Mutations in a nanobody against a DUF4377 domain-containing protein

The target is a DUF4377 domain-containing protein from Altererythrobacter, numbered sequentially like the binder: MPIASALGLILASTPVYLADTPVFRSYALASDLSVTAVAIIEDSRCETPAPCFGRDRLLVAAVVRDRGHDWEYSAELGEPIFLREGVLTLVDTATPPREGSAIPLSRYRLDWVFEPYE
The starting nanobody, which is the first parent: QVQLQESGGGLVQAGGSLRLSCAASGRTFSFLAMGWFRQAPGKEREFVAAVNRRGGSTYYADSVKGRFTISRDNAKNTVFLQMNSLKPEDTAVYYCAGGPYFKNFYETNVKYYWGKGTQVTVSS

The two are predicted to dock like this:
């Protein structure tokens, strides 16, 4: 079995999983493709199981750098973003919903999944 | 890749209880939202329950709320479905599933992982 065939398969289809990423740190998704969370646009999540009135959203401003060009996205928790090379999703957070005061940016920890297209 | 294997299915009397387990192999289990789906013969597969990757948020179909509990143990790469007060209409093949987010388990552009299923039969 040629080694090149096995390496080609590995490089072509591997998702990227990012846990506990802070705001303002850049993370590679693929060659010449990276993501940086830069702000929290909305965090209207509420604690379960209590009912929420209102929006119940987490919306993060993210910059995707693609081959040297920056593109701004609003990343909503659970909603896929379709990029040129694959699908980026903000999938979870370790940061609990607020209990009154706004959550400082330094406390956010964001979980991302990037799934390259086939 | 992730391989999912269900266990704990079987025959149980109405009103009884059963606990399904789903063991995952692979490095990505703790990054997946996990869920249970079921399919009775001749019917479409339906959502049963889901839990986010960290375990803090759970979701249930109306038909099982209050009777079924989903949980996960990320240290053991396992997701569970505790099924209480079982009814004959709960009879189905139960499938464990995993994906990047729990709200969009049906989104066609997102890769999902599926187990092979385990039979649950509830007799009257």
């Amino acid at each position: 079995m040629p080694i090149a065939s096995a390496l080609g398969l590995i490089l072509a289809s591997t998702p990227v999983y990012l846990a506990d990423t802070p705001v303002f740190r850049s993370y590679a998704l693929a060659s010449d493709l990276s993501v940086t969370a830069v702000a929290i646009i909305e965090d209207s999540r509420c604690e379960t199981p209590a009912p929420c009135f209102g929006r119940d959203r987490l919306l993060v401003a993210a910059v995707v750098r693609d081959r040297g060009h920056d593109w701004e996205y609003s990343a909503e928790l659970g909603e896929p973003i379709f990029l040129r090379e694959g699908v980026l999703t903000l999938v979870d957070t370790a940061t609990p919903p607020r209990e009154g005061s706004a959550i400082p940016l330094s406390r956010y920890r964001l979980d991302w999944v990037f799934e390259p297209y086939e | 890749q992730v391989q999912l294997q269900e266990s704990g299915g079987g025959l149980v009397q109405a009103g009884g209880s059963l606990r399904l387990s789903c063991a995952a192999s692979g490095r990505t289990f703790s990054f997946l939202a996990m869920g249970w789906f079921r399919q009775a013969p001749g019917k479409e597969r339906e959502f049963v329950a889901a839990v986010n990757r960290r375990g803090g948020s759970t979701y249930y179909a109306d038909s099982v709320k209050g009777r079924f509990t989903i949980s996960r143990d990320n240290a053991k790469n396992t997701v569970f479905l505790q099924m209480n007060s079982l009814k004959p209409e709960d009879t189905a093949v139960y499938y464990c599933a995993g994906g990047p987010y729990f709200k969009n388990f049906y989104e066609t552009n997102v890769k999902y992982y599926w187990g092979k299923g385990t039979q649950v039969t509830v007799s009257s």
All structures and binding outcomes here are computational estimates from modelled interfaces, and none has been measured.

1. Does combining p.Thr28Pro, p.Leu32Tyr, p.Gly56Ser and p.Pro100Leu improve predicted complementarity at the interface with the target? In the parent, binder Thr28 packs against target Tyr17, Leu32 has no lasting contact, Gly56 grazes target Thr48, and Pro100 grazes target Val91 and Glu115. Yes, predicted binding improves, and all four mutations enter the new parent. The binder settles into a shifted pose. Pro28 keeps Tyr17, Tyr32 stacks up contacts and a hydrogen bond with the same residue, and Leu100 packs on target Thr89, Val91 and Val113. Lys103 gains a salt bridge with target Asp56, while Arg54 loses its backbone hydrogen bond to Asp92. A likely reason is that leucine offers more greasy surface to the valines, though no mutation is tested alone.

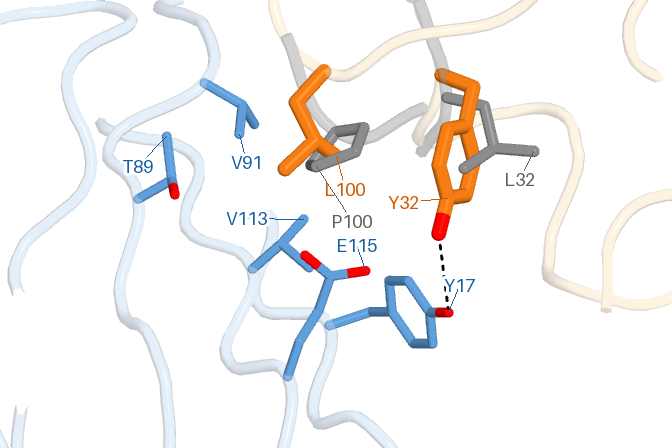
Close-up of p.Pro100Leu and p.Leu32Tyr near target Tyr17, Thr89, Val91, Val113 and Glu115, with the old side chains gray, the new ones orange and the target blue. These views use one predicted model apiece and draw its polar contacts as dashes; the description keeps to bonds found in a majority of the models.

2. Does the p.Arg27Leu, p.Tyr59Val, p.Leu100Met, p.Asn104Tyr variant enhance predicted binding of the binder to the target? In the parent, Arg27 forms a salt bridge with target Glu115, Leu100 packs on Thr89, Val91 and Val113, and the Asn104 side chain hydrogen-bonds to the backbone of target Gly78. Tyr59 has no lasting contact. No, it is predicted to reduce binding greatly, and the parent stays. The model offers no reliable pose, so new contacts cannot be read. Leucine's lack of charge may matter at position 27, since it cannot pair with Glu115, but the four changes cannot be separated.

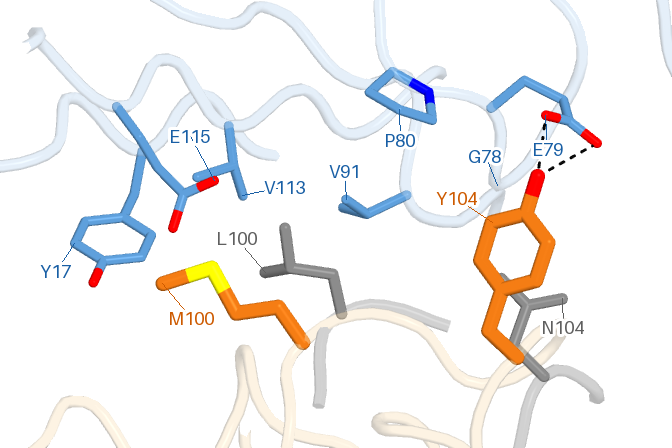
Close-up of p.Leu100Met and p.Asn104Tyr, with target residues including Gly78, Glu79, Val91 and Val113.

3. Does combining p.Arg54Tyr, p.Thr58Asp, p.Phe102Leu and p.Tyr106Asn reduce predicted binding to the target? Arg54 makes salt bridges with target Asp20 and Asp111 and packs on Ala94. The other three binder residues have no lasting target contact. Yes, it is predicted to reduce it, by a large margin, and the parent is kept. No dependable arrangement of the complex emerges. Tyrosine is uncharged and cannot replace arginine's salt bridges, which may explain part of the loss, but the other mutations may contribute.

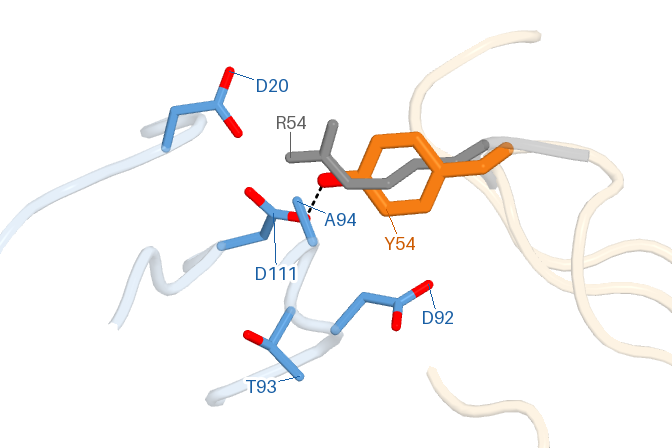
Close-up of p.Arg54Tyr near target Asp20, Asp92, Thr93, Ala94 and Asp111.

4. Is predicted binding to the target preserved in the p.Arg27Lys, p.Tyr106Thr variant? Arg27 holds its salt bridge with target Glu115, and Tyr106 touches nothing steadily. Yes, it is essentially preserved in the prediction, but without a gain, so neither mutation is carried forward. Lys27 makes only marginal contact with target Tyr17 and Glu115, and Thr106 remains free of the target. Lysine keeps the positive charge, which may be why weakening this salt bridge costs so little.

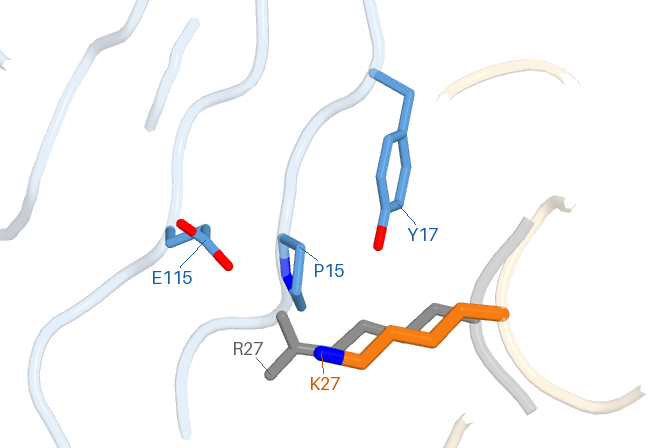
Close-up of p.Arg27Lys near target Pro15, Tyr17 and Glu115.

5. I would like to ask, if you don't mind, whether p.Arg54Phe with p.Tyr59Ser is bad news for the predicted binding of the binder. Arg54 again bridges target Asp20 and Asp111 and packs on Ala94, while Tyr59 has no steady partner on the target. Yes, it's predicted to be very bad news, and the parent is unchanged. The modelled complex loses its confident pose. Phenylalanine brings bulk but no positive charge to a site lined with aspartates, a plausible cause, though the change at position 59 is not ruled out.

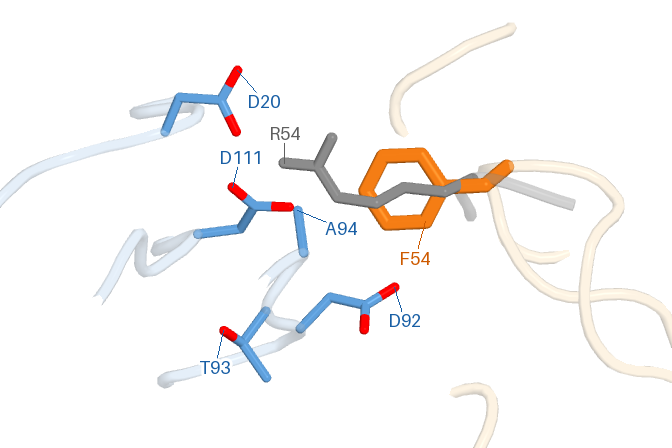
Close-up of p.Arg54Phe near target Asp20, Asp92, Thr93, Ala94 and Asp111.

6. Does combining p.Tyr59Val and p.Phe102Leu improve predicted complementarity at the interface with the target? Neither Tyr59 nor Phe102 has a lasting contact with the target in the parent. No, predicted binding worsens sharply, and both mutations are dropped. With no trustworthy pose, there are no new contacts to compare. The parent's contacts do not explain this result; the residues may support the binder's own loops, but that is only a guess.

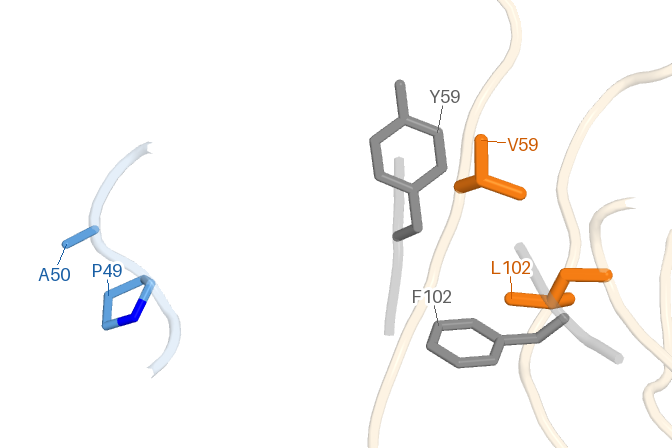
Close-up of p.Tyr59Val and p.Phe102Leu, with target Pro49 and Ala50.

7. Does the p.Arg27Ile, p.Asn52His, p.Arg54Asp, p.Tyr101Leu variant enhance predicted binding of the binder to the target? Arg27 pairs with target Glu115, Asn52 hydrogen-bonds to Asp92, Arg54 bridges Asp20 and Asp111, and Tyr101 packs on Leu77 and Gly78. No, it is predicted to reduce binding greatly, so the parent remains. The interface cannot be placed with confidence. Putting a negative aspartate at position 54, facing target aspartates, should replace attraction with repulsion, although three other contact residues change too.

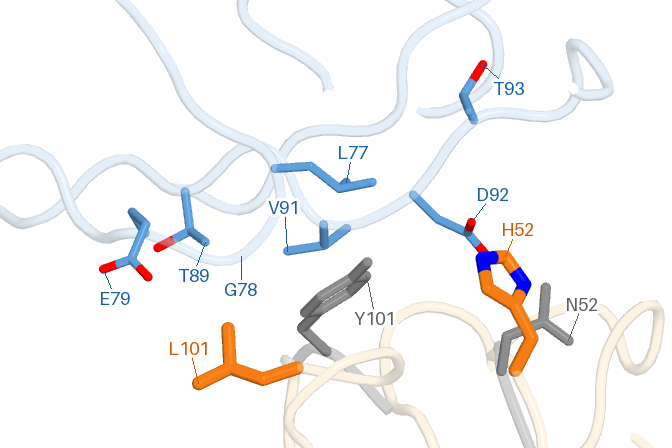
Close-up of p.Tyr101Leu and p.Asn52His, laid onto the earlier design's pose, with target residues including Leu77, Gly78, Val91 and Asp92.

8. Does combining p.Tyr106Gly and p.Glu107Arg reduce predicted binding to the target? Neither Tyr106 nor Glu107 has a steady target contact in the parent. No, it is predicted to increase it, and both mutations join the parent. Arg107 now forms a salt bridge with target Glu79, while Gly106 still touches nothing steadily. The swap from negative to positive charge beside an acidic residue is the likely reason, but the contribution of Gly106 is not isolated.

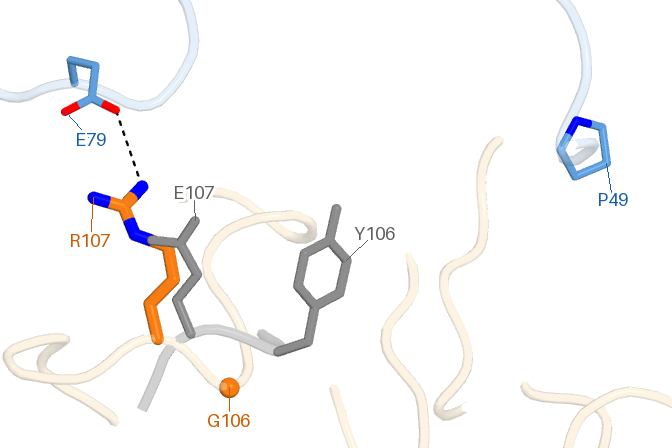
Close-up of p.Glu107Arg and p.Tyr106Gly, with target Pro49 and Glu79.

9. Is predicted binding to the target preserved in the p.Arg53Gly, p.Phe102Pro variant? Arg53 packs on target Asp92 and Asp111 and forms a salt bridge with Asp111. Phe102 has no lasting contact. It is preserved and improved in the prediction, and both mutations are carried forward. The Gly53 backbone hydrogen-bonds to Asp92, Arg54 regains its own backbone hydrogen bond there, and Asn52 now packs on Asp92 too. Pro102 stays out of contact. Perhaps the small glycine allows a closer fit while Arg54 still supplies positive charge to Asp111; the share owed to Pro102 is unknown.

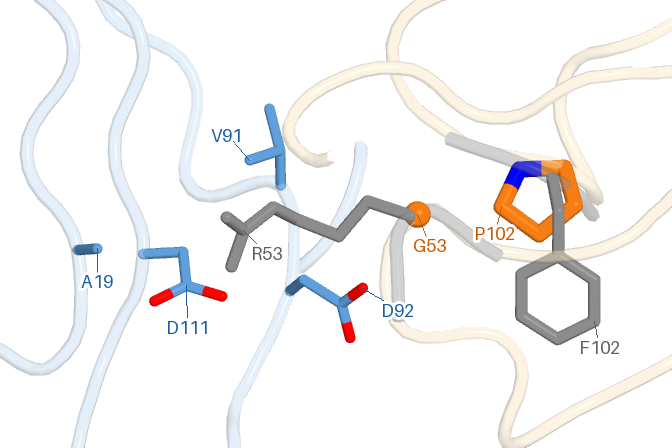
Close-up of p.Arg53Gly and p.Phe102Pro, with target Ala19, Val91, Asp92 and Asp111.

10. I would like to ask, if you don't mind, whether p.Phe31Trp with p.Gly53Asn is bad news for the predicted binding of the binder. Phe31 packs on target Tyr17, Leu18, Ala19 and Val113, and the Gly53 backbone hydrogen-bonds to Asp92. Yes, the prediction is very bad news, and the parent stands. The model no longer commits to one pose. Both new side chains are larger than the old ones, so crowding is a reasonable suspicion, but the pair cannot be split.

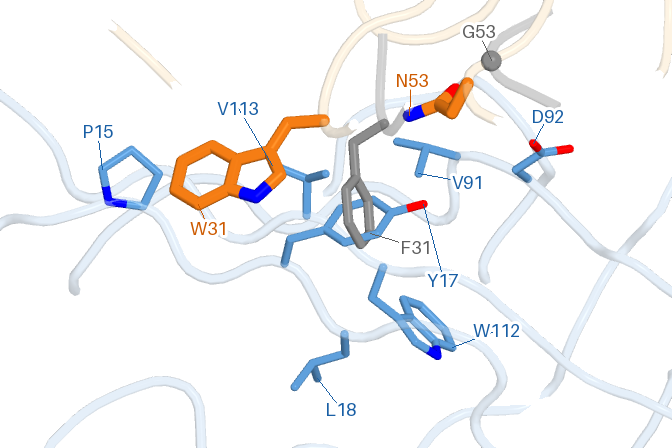
Close-up of p.Phe31Trp and p.Gly53Asn, with target residues including Tyr17, Leu18, Asp92 and Val113.

11. Does combining p.Asn52Ile, p.Leu100Phe, p.Tyr101Phe and p.Tyr113Gln improve predicted complementarity at the interface with the target? Asn52 hydrogen-bonds to and packs on target Asp92, Leu100 packs on Thr89, Val91 and Val113, Tyr101 packs on Leu77 and Gly78, and Tyr113 only grazes Glu115. No, predicted binding worsens by a wide margin, and nothing is kept. No firm placement survives from which to read contacts. Isoleucine cannot form the side-chain hydrogen bond open to asparagine, one possible cause among four changes.

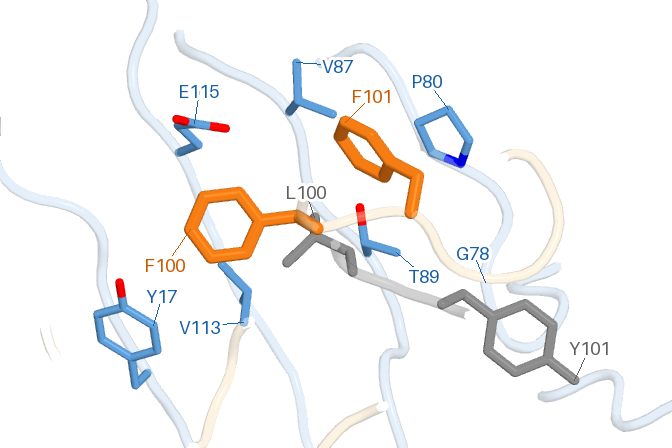
Close-up of p.Leu100Phe and p.Tyr101Phe, with target residues including Gly78, Thr89, Val113 and Glu115.

12. Does the p.Arg27Lys, p.Gly53Ala, p.Arg54Tyr, p.Tyr101Pro variant enhance predicted binding of the binder to the target? Arg27 pairs with target Glu115, and the Gly53 backbone hydrogen-bonds to Asp92. Arg54 bridges Asp20 and Asp111, adds a backbone hydrogen bond to Asp92 and packs on Asp92, Thr93 and Ala94. Tyr101 packs on Leu77 and Gly78. No, it is predicted to reduce binding severely, and the parent holds its place. The pose is too uncertain to interpret. Loss of the charge at position 54 is again a plausible contributor, whereas p.Arg27Lys was tolerated in an earlier parent.

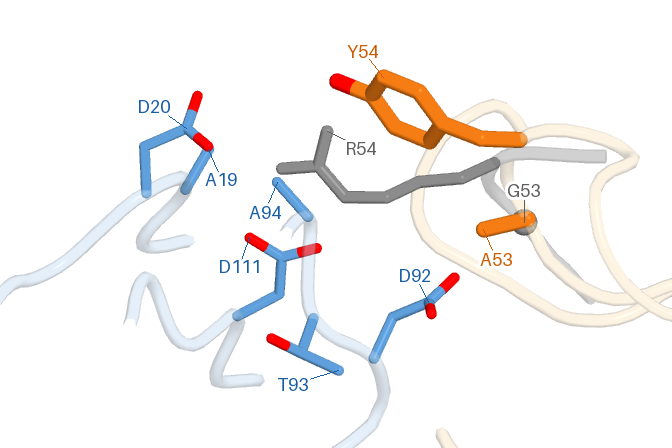
Close-up of p.Arg54Tyr and p.Gly53Ala, laid onto the earlier design's pose, with target residues including Asp20, Asp92, Ala94 and Asp111.

13. Does combining p.Phe31Tyr and p.Tyr32Asp reduce predicted binding to the target? Phe31 packs on target Tyr17, Leu18, Ala19 and Val113, while Tyr32 packs on and hydrogen-bonds to Tyr17. Yes, it is predicted to reduce it greatly, and neither mutation is adopted. The calculation gives no convincing complex. Aspartate lacks the aromatic ring that Tyr32 sets against Tyr17, which may be costly, but the added polarity at position 31 could also matter.

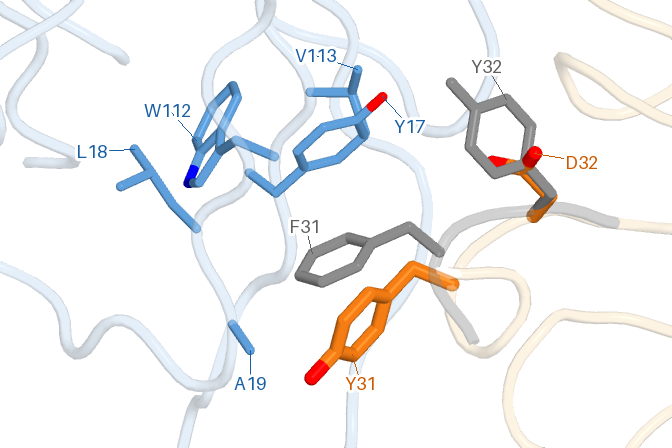
Close-up of p.Phe31Tyr and p.Tyr32Asp, laid onto the earlier design's pose, with target Tyr17, Leu18, Ala19, Trp112 and Val113.

14. Is predicted binding to the target preserved in the p.Tyr32Phe, p.Gly53Ala, p.Arg54Ser, p.Leu100Phe variant? Tyr32 packs on and hydrogen-bonds to target Tyr17, and the Gly53 backbone hydrogen-bonds to Asp92. Arg54 bridges Asp20 and Asp111 and adds its contacts with Asp92, Thr93 and Ala94; Leu100 packs on Thr89, Val91 and Val113. No, it's predicted to be much reduced, and the parent is retained. Its contacts cannot be assigned reliably. Serine is short and uncharged, so it cannot renew arginine's salt bridges, though the other three changes blur the cause.

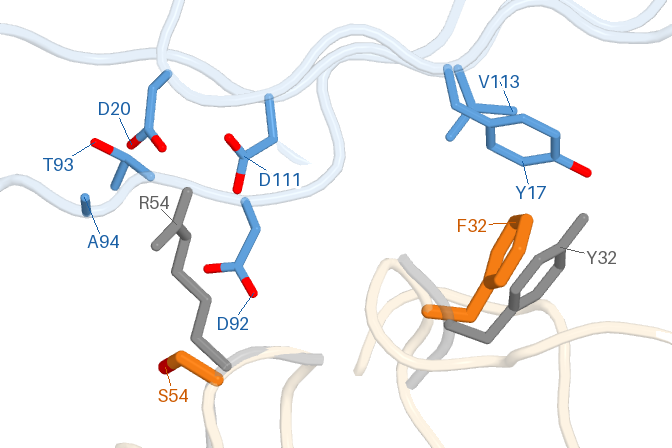
Close-up of p.Arg54Ser and p.Tyr32Phe, laid onto the earlier design's pose, with target residues including Tyr17, Asp20, Asp92 and Asp111.

15. I would like to ask, if you don't mind, whether p.Phe31Leu, p.Asn52Tyr, p.Gly53Arg and p.Lys103Asn together are bad news for the predicted binding of the binder. Phe31 packs on target Tyr17, Leu18, Ala19 and Val113, Asn52 packs on and hydrogen-bonds to Asp92, the Gly53 backbone hydrogen-bonds to Asp92, and Lys103 bridges Asp56. Yes, it's predicted to be very bad news, and the parent is not replaced. No pose can be trusted. Neutral asparagine cannot keep the salt bridge of Lys103, a possible factor; arginine at position 53 served in earlier parents, so it is unlikely to be the whole story.

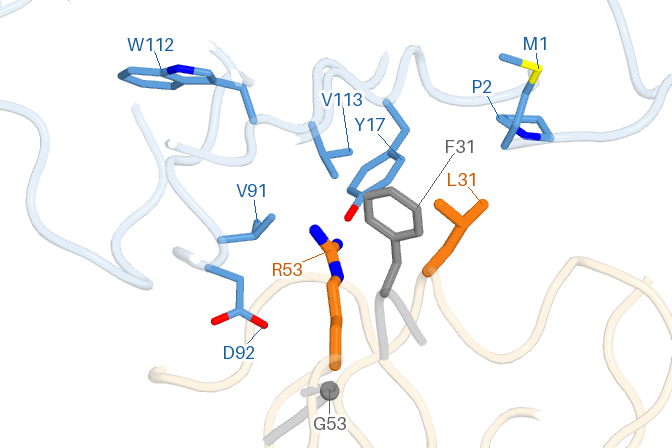
Close-up of p.Phe31Leu and p.Gly53Arg, with target residues including Tyr17, Val91, Asp92 and Val113.

The best design is the parent formed in trial 9, predicted to be far better than the starting nanobody: QVQLQESGGGLVQAGGSLRLSCAASGRPFSFYAMGWFRQAPGKEREFVAAVNGRGSSTYYADSVKGRFTISRDNAKNTVFLQMNSLKPEDTAVYYCAGGLYPKNFGRTNVKYYWGKGTQVTVSS

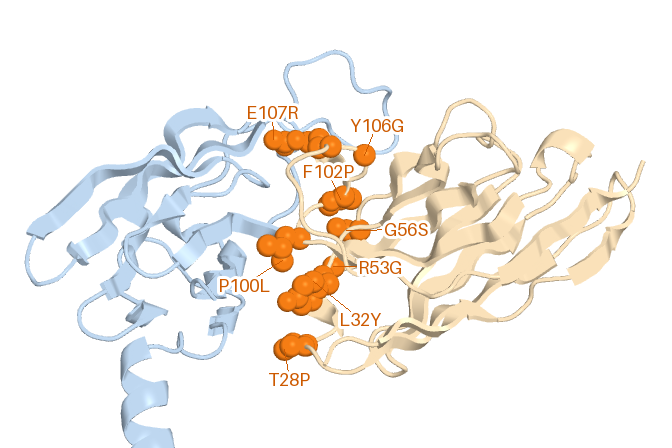
The whole final complex, with the target pale blue, the binder pale orange and the side chains that differ from the start shown as orange spheres.

What does this target want from a binder? The predictions favor positive charge opposite its acidic residues: Arg54 for Asp20 and Asp111, Lys103 for Asp56, and Arg107 for Glu79. Every replacement of Arg54 accompanies a collapse, always alongside other changes. Arg27 pairs with Glu115, but lysine can be tolerated there. Around Tyr17 and the nearby valines, the predictions favor aromatic Phe31 and Tyr32 and a medium-sized greasy Leu100; Tyr101 covers Leu77 and Gly78. At Asp92, they favor a small polar Asn52 beside a compact Gly53, and Asn104 adds a hydrogen bond to Gly78. Best avoided are uncharged or negative side chains at position 54 and casual swaps at positions 31, 32, 52, 100 and 101, where every variant tried after the first trial fails in combination. Tyr59 also deserves caution despite lacking contacts, whereas position 102 accepts proline in the best design. Single mutations would be needed to settle which of these residues matters most.